A surface built mainly of helices, with glutamates and lysines set among nonpolar side chains, poses a mixed chemical problem. A binder has to cover the greasy parts while leaving each nearby charge either a partner or access to water. Here that surface belongs to a DUF2188 domain-containing protein from Bacteroidota, and the binder is a 124-residue nanobody. Every structure and every effect on binding below is a computed estimate, presumably reasonable but not measured.

Target sequence: MPWYNGDYPPSYKNQPLKLQEKAVEIANAMLEEGEEEGTAIATGLKLAREYFENEEKKKTKDKD

Starting nanobody: QVQLVESGGGLVQTGDSLRLSCAASGRIPRNYPMGWFRQAPGKERELVAAIFLIVGLTYYADFAKGRFTISRDNAKNMLYLRMSSLKPEDTAVYYCAARRISPNWPDFSNADYWGQGTQVTVSS

Here is the predicted structure of the unmutated complex.
Amino acid sequence: MPWYNGDYPPSYKNQPLKLQEKAVEIANAMLEEGEEEGTAIATGLKLAREYFENEEKKKTKDKD
Amino acid sequence: QVQLVESGGGLVQTGDSLRLSCAASGRIPRNYPMGWFRQAPGKERELVAAIFLIVGLTYYADFAKGRFTISRDNAKNMLYLRMSSLKPEDTAVYYCAARRISPNWPDFSNADYWGQGTQVTVSS
């Protein structure tokens, strides 16, 4: 079931707001493609974490 | 049904730049990651770069970092790979691919759409 208006799956409850929002965006996109809900929830969180980790690496790349 | 067609390959010299293009015959959904692969003679096909617009993720293989840039123009249904500082080791057939999202990003082992490939040859 897609999540809107600041809602999120229970398993995201303890995650930072930015991570919740990004993970929900990804999970909703997967549900629209017919993915199973459990898979969409897990993948959404995984890829959202990868997105923010990538952003952190960009901030340190230019030193070397 | 969507078809991918690569173009822009050719024979170039070491140090040259080249831009590959991939045209889609129909709209590729925004939640589909797209990527470029390459395969040299006698070697397995390998991921070069991938882009996933809805998430905002890009990926580059180590050999591509700093030299290659992937981009996607959704309005034109185009995927690009700009290659600079080309080396003989970059000689390969380059393929465009698209697949539905999966937890195994950036793995494209089961891509839904593949192009026919375009040859890039880099002479020394």
């Amino acid at each position: 079931m897609p999540w809107y208006n600041g809602d999120y799956p229970p398993s995201y409850k303890n995650q930072p707001l930015k991570l919740q929002e990004k993970a929900v965006e990804i999970a909703n996109a997967m549900l629209e493609e017919g993915e199973e809900e459990g898979t969409a929830i897990a993948t959404g969180l995984k890829l959202a974490r990868e997105y923010f980790e990538n952003e952190e690496k960009k901030k340190t790349k230019d030193k070397d | 049904q969507v078809q991918l067609v690569e173009s822009g390959g050719g024979l170039v010299q070491t140090g040259d730049s080249l831009r590959l293009s991939c045209a889609a015959s129909g709209r590729i959904p925004r939640n589909y990651p797209m990527g470029w692969f390459r395969q040299a003679p006698g070697k397995e096909r390998e991921l070069v770069a991938a882009i996933f617009l809805i998430v905002g993720l890009t990926y580059y293989a180590d050999f591509a970092k700093g030299r290659f840039t992937i981009s996607r123009d959704n309005a034109k249904n185009m995927l690009y790979l700009r290659m600079s500082s080309l080396k003989p080791e970059d000689t390969a057939v380059y393929y465009c691919a698209a697949r539905r999202i999966s937890p195994n990003w950036p793995d494209f082992s089961n891509a839904d759409y593949w192009g026919q490939g375009t040859q890039v040859t880099v002479s020394s």

Residues are numbered sequentially along each chain, not by an antibody scheme. The starting design, which has no reliably predicted position on the target, serves as the current lead until a variant beats it.

Step 1 changes binder Ile54 to Val in CDR2, the second of the three binding loops. No contacts can be assigned to the isoleucine. In simulations of the complex, the variant binds about as favorably as the current lead. Its placement is just as uncertain, so the comparison says little about this position, and Ile54 stays.

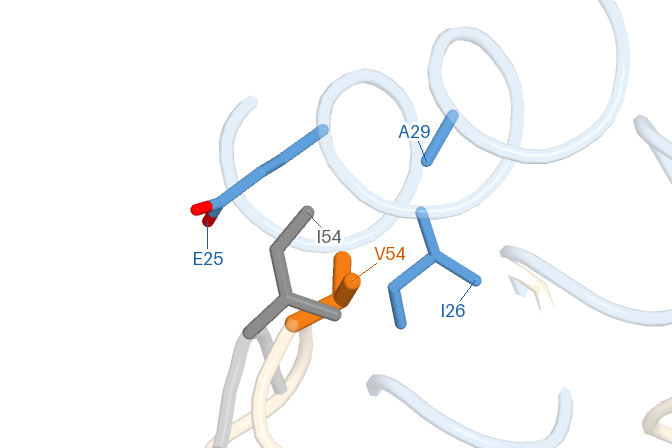
Ile54 to Val, with the old side chain in gray, the new one in orange, and target Glu25, Ile26 and Ala29 in blue. Each close-up shows one of several predicted models, with close polar atoms joined by dashes; the discussion ignores those that don't recur across predictions.

Step 2 combines Tyr32 to Arg in CDR1 with Arg100 to Asn in CDR3. Neither original residue has a dependable partner on the target. For this variant, predicted binding is essentially unchanged. Moving a positive charge from one loop to another leaves the binding mode unresolved, and the pair is dropped.

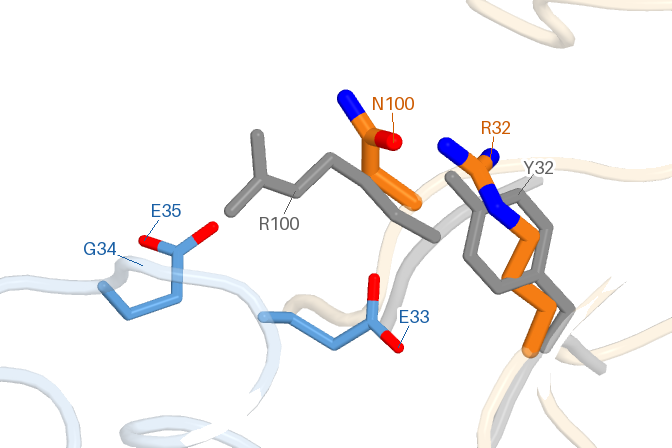
Tyr32 to Arg and Arg100 to Asn, with target Glu33, Gly34 and Glu35.

Step 3 mutates two aromatic residues whose contacts are likewise undefined: Phe52 to Tyr in CDR2 and Trp105 to Asp in CDR3. The computed consequence is a large improvement in binding. The nanobody now takes a definite position, although Tyr52 only grazes target Leu47 and Asp105 has no consistent partner. The effect may be indirect, perhaps through loop shape, and cannot be assigned to either mutation alone. This variant becomes the current lead.

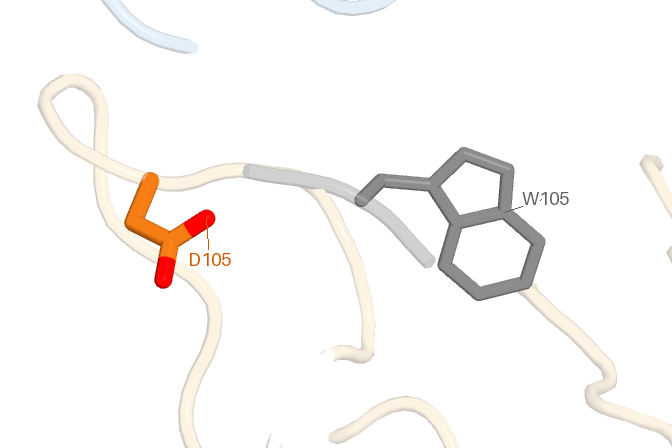
Trp105 to Asp, with the old binder laid onto the new pose and no target residue near enough to draw.

Step 4 pairs Arg30 to Asn in CDR1 with Asp107 to Gly in CDR3. Arg30 lies against target Ala29 and Glu33, forms salt bridges with Glu32 and Glu33, and makes a backbone hydrogen bond to Glu33. Binder Asp107 has no lasting contact. Following these mutations, the target is expected to be bound far worse than by the current lead. The defined placement disappears. Losing arginine's charge beside two glutamates is a plausible cause, but glycine may also loosen CDR3. Neither mutation is kept.

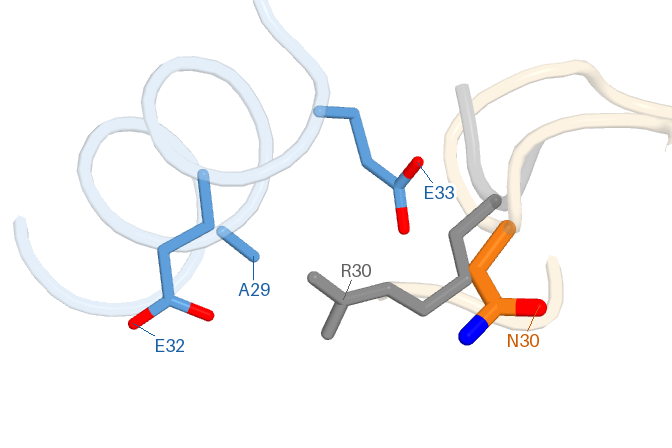
Arg30 to Asn, with target Ala29, Glu32 and Glu33.

Step 5 makes Asn31 to Met in CDR1 and Ile101 to Ser in CDR3. Asn31 touches target Glu33 and Glu35 and hydrogen-bonds to the latter, while Ile101 rests on target Thr43 and Leu47. In predicted binding, this set falls far short of the current lead and is discarded. No reliable arrangement of the complex remains. Methionine cannot replace the amide as a hydrogen-bond donor, and serine offers little nonpolar surface, so either could be responsible.

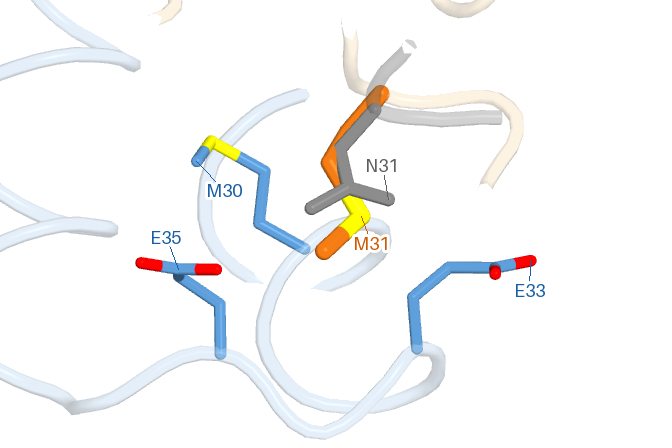
Asn31 to Met, with target Met30, Glu33 and Glu35.

Step 6 changes Gly56 to Asp, at a CDR2 position with no regular contact with the target. The variant is predicted to bind worse, so glycine stays. Aspartate finds no partner either, and binder Arg30 loses its backbone hydrogen bond to target Glu33. The loop may need glycine's backbone freedom, or the added charge may be unwelcome at a glutamate-rich site.

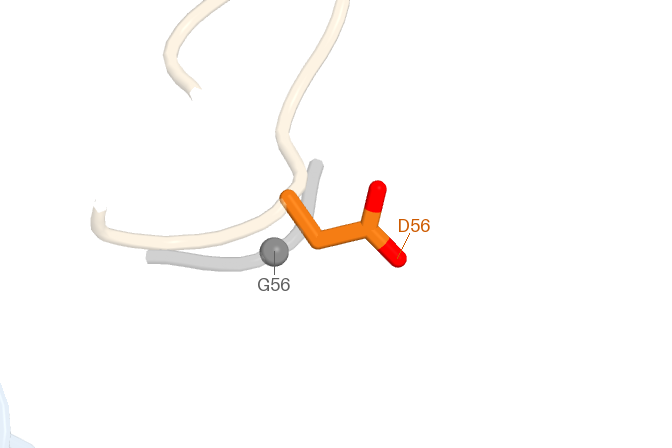
Gly56 to Asp, with no target residue within drawing distance.

Step 7 changes the neighboring Leu57 to Pro. The leucine lies along target Glu50, Tyr51 and Asn54. In simulations, this variant binds far less favorably than the current lead and is set aside. It can no longer be placed with confidence. Proline reaches less far and restricts the backbone, so it probably both removes packing and distorts CDR2.

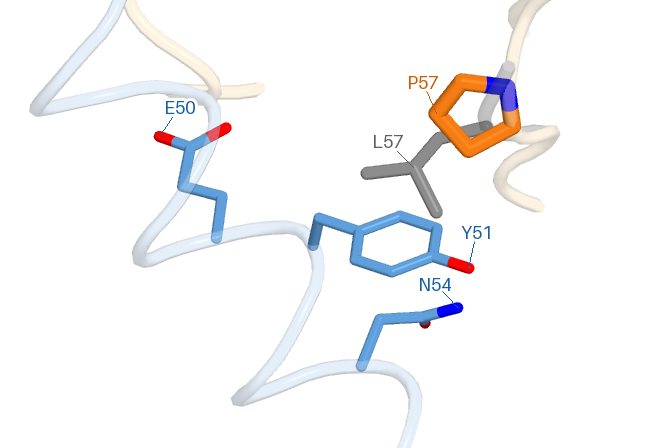
Leu57 to Pro, with the variant laid onto the earlier design's pose beside target Glu50, Tyr51 and Asn54.

Step 8 tries Ile54 to Val in the current lead, where the isoleucine meets a nonpolar patch of target Ile26, Ala29 and Met30. For this variant, modelled binding deteriorates. Valine keeps Ile26 and Ala29 but misses Met30, and binder Asn31 stops packing against target Glu35. In this background, isoleucine's extra carbon seems to help fill the interface, and it is retained.

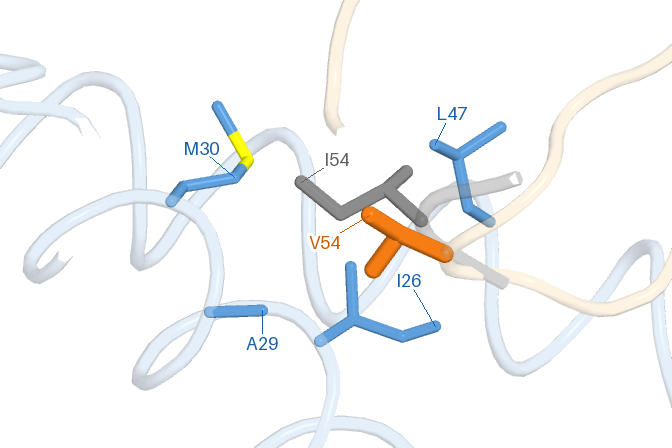
Ile54 to Val, with target Ile26, Ala29, Met30 and Leu47.

Step 9 changes Pro106 to Asp in CDR3, where the proline leans on target Lys46. The predicted consequence is better binding. Aspartate forms a salt bridge with that lysine, though it also comes close to the negative charge of target Glu50. The attraction presumably outweighs the repulsion, and Asp106 joins the current lead.

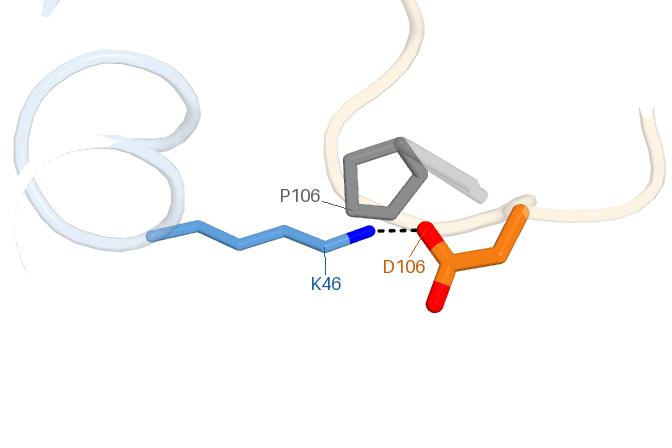
Pro106 to Asp beside target Lys46, with the old binder laid onto the new pose.

Step 10 applies Ile54 to Val with Asp106 in place. The isoleucine still touches target Ile26, Ala29 and Met30. Following this mutation, the target is expected to be bound worse than by the current lead. Valine reaches only Ile26, and nothing appears to compensate for the lost packing in this setting. Ile54 stays.

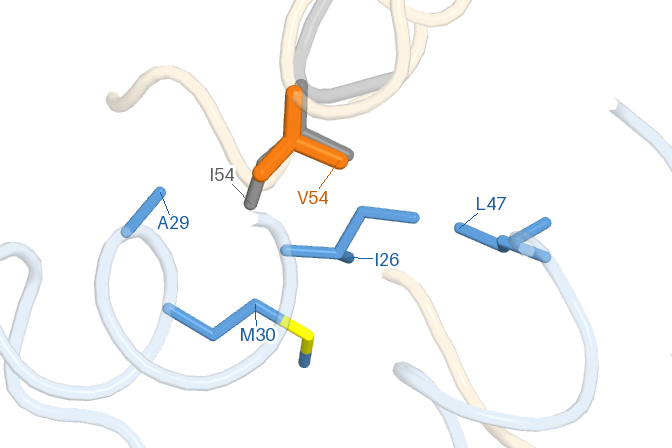
Ile54 to Val, shown against target Ile26, Ala29, Met30 and Leu47.

Step 11 changes Tyr59 to Leu in CDR2. The tyrosine hydrogen-bonds to target Glu50. By prediction, the variant underperforms the current lead and is not kept. Leucine merely brushes target Asn54, and other contacts shift. Binder Tyr52 settles on target Leu47 and binder Val55 gains a backbone hydrogen bond to target Lys22, while binder Arg30 loses its backbone bond to target Glu33 and binder Ile54 leaves target Ile26. The cost may come from this rearrangement as much as from the missing hydroxyl.

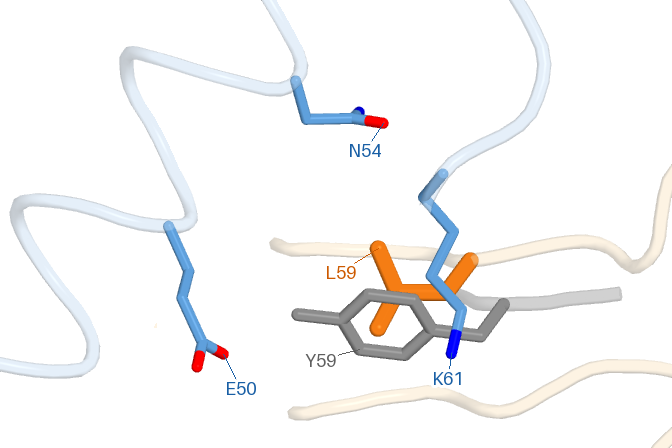
Tyr59 to Leu, with target Glu50, Asn54 and Lys61.

Step 12 combines Pro33 to Val in CDR1 with Arg99 to Lys in CDR3. Neither original residue consistently touches the target. The variant is predicted to bind better and becomes the current lead. The new side chains have no steady contacts either, but binder Tyr52 now rests on target Leu47 and binder Pro103 on target Thr39. Meanwhile binder Val55 and Leu57 part from target Leu47 and Tyr51, respectively. The pair probably adjusts how the loops sit, though the share of each mutation is unknown.

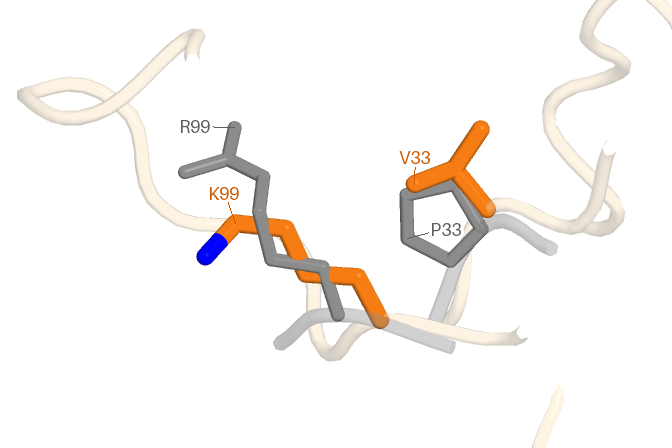
Pro33 to Val and Arg99 to Lys, with no target residue close enough to show.

Step 13 changes Asn31 to Arg. The asparagine sits among target Met30, Glu33 and Glu35, hydrogen-bonded to Glu35. In simulations, the variant binds far less favorably than the current lead. Yet arginine touches the same residues, forms salt bridges with both glutamates and hydrogen-bonds to the backbone of Glu33. These contacts do not explain the result. Fitting a long, charged side chain here may carry a cost in strain or lost hydration, and Asn31 is retained.

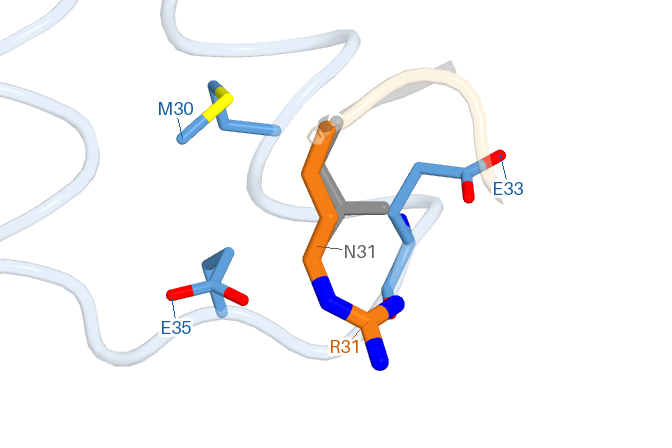
Asn31 to Arg, with target Met30, Glu33 and Glu35.

Step 14 makes Ile54 to Val in the lead carrying Val33 and Lys99. The isoleucine contacts target Ile26, Ala29 and Met30. For this variant, computed binding improves. Valine itself touches only Ile26, but binder Pro29 now meets target Glu33, and binder Ile101 meets target Met30. The background differs from step 10 only at binder positions 33 and 99, so that pair apparently lets neighboring loops close in around the smaller side chain. Val54 is carried forward.

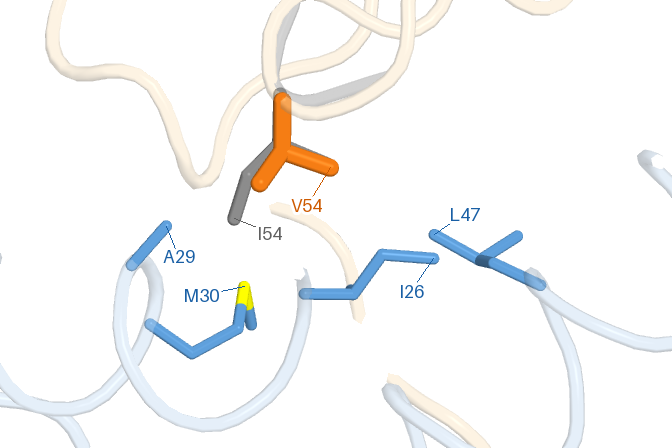
Ile54 to Val, alongside target Ile26, Ala29, Met30 and Leu47.

Step 15 changes Arg27 to Asn in CDR1, where the arginine forms a salt bridge with target Glu33. The prediction is that binding holds at about the same level. Asparagine makes no lasting contact, which suggests that this bridge adds little, perhaps because binder Arg30 and Asn31 already engage that glutamate. The current lead keeps Arg27.

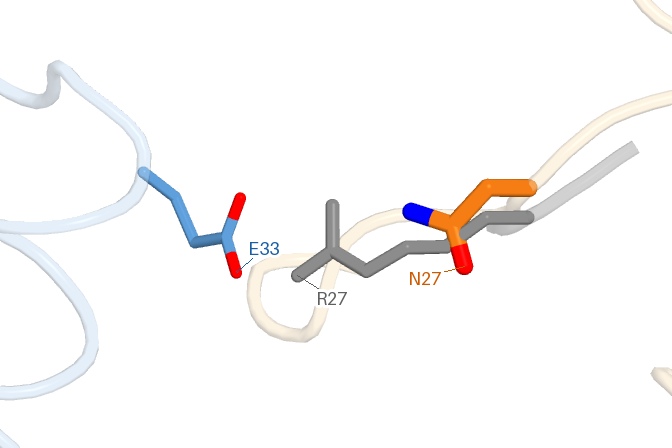
Arg27 to Asn, with target Glu33.

Step 16 changes Tyr59 to Met. In the current lead, the tyrosine no longer has a steady partner on the target. Following this mutation, the target is expected to be bound about as well as before. Methionine has no partner either, and unlike in step 11 there is no hydrogen bond to lose, which may explain the tolerance. Tyr59 stays.

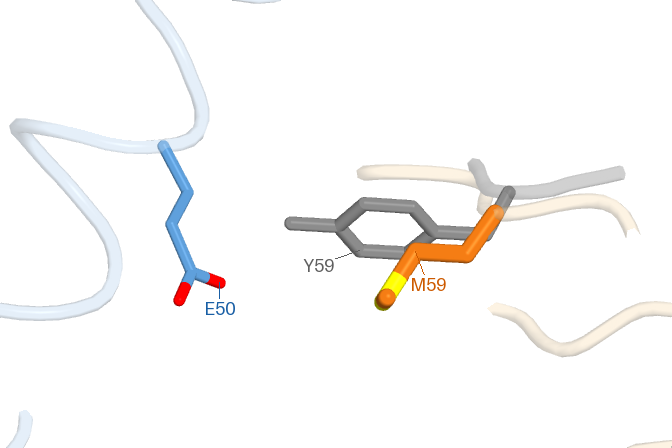
Tyr59 to Met, with target Glu50.

Step 17 pairs Arg27 to Leu with Leu57 to Ile. Arg27 bridges to target Glu33, and Leu57 lies against target Glu50 and Asn54. This set trails the current lead in predicted binding and is dropped. Leu27 makes no regular contact, while Ile57 touches target Leu47, Glu50 and Tyr51 but not Asn54. Since losing the bridge is tolerated in step 15, isoleucine's different branching is a reasonable suspect, but leucine at 27 could carry a cost of its own.

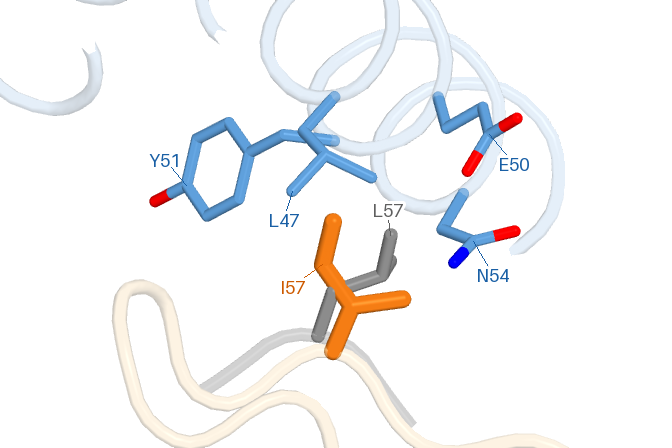
Leu57 to Ile, with target Leu47, Glu50, Tyr51 and Asn54.

Step 18 combines Leu57 to Asn with Ile101 to Lys. Leu57 contacts target Glu50 and Asn54, and Ile101 rests on target Met30. The variant is predicted to bind far worse and is not kept. Asn57 hydrogen-bonds to the backbone of target Leu47 and touches Tyr51, and binder Val55 regains target Leu47, but Lys101 only skims target Met30. The new contacts probably fail to repay the loss of two hydrophobic side chains, although the two effects cannot be separated.

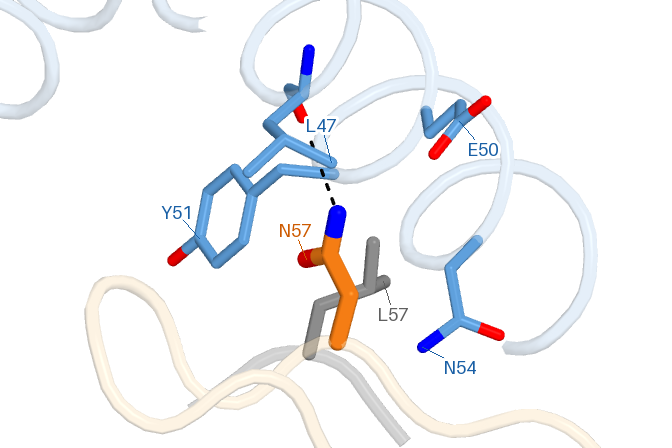
Leu57 to Asn, with target Leu47, Glu50, Tyr51 and Asn54.

The best design overall is the lead from step 14, carrying Pro33 to Val, Phe52 to Tyr, Ile54 to Val, Arg99 to Lys, Trp105 to Asp and Pro106 to Asp. It is predicted to bind far better than the start, with a confidently modelled interface.

Final nanobody: QVQLVESGGGLVQTGDSLRLSCAASGRIPRNYVMGWFRQAPGKERELVAAIYLVVGLTYYADFAKGRFTISRDNAKNMLYLRMSSLKPEDTAVYYCAAKRISPNDDDFSNADYWGQGTQVTVSS

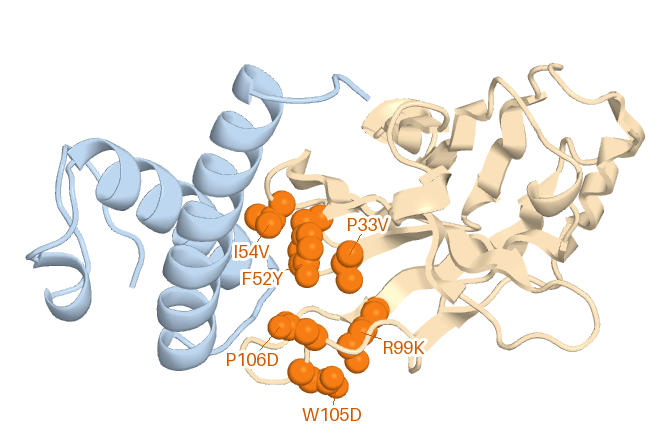
The whole final complex, with the target in pale blue, the binder in pale orange and the side chains that differ from the start as orange spheres.

The predictions favor a binder that covers this target's nonpolar helical surface and pairs with the charges around it. At the acidic cluster, binder Arg30 bridges to target Glu32 and engages Ala29 and Glu33, a compact Asn31 hydrogen-bonds to target Glu35, and Arg100 bridges to that same glutamate. Binder Pro29 and Arg27 also meet target Glu33, though the Arg27 bridge appears dispensable. Opposite target Lys46, aspartate is favored at binder position 106.

For packing, the favored side chains are mostly aliphatic: binder Val54 on target Ile26, Val55 on Ile26 and Tyr51, Leu57 along Glu50 and Asn54, Ile101 on Met30, and Pro103 on Thr39 and Ala42, joined by aromatic Tyr52 on Leu47. Tyr52 is best kept together with Asp105, and valine is favored at 54 only with Val33 and Lys99 present, so residues outside the contact surface matter too.

The predictions disfavor arginine at binder position 31 despite its salt bridges, aspartate at 56, proline at 57, and leucine at 59 while the tyrosine there bonds to the target. Paired mutations also argue, less directly, against giving up Arg30, replacing Leu57 or putting a polar side chain at 101.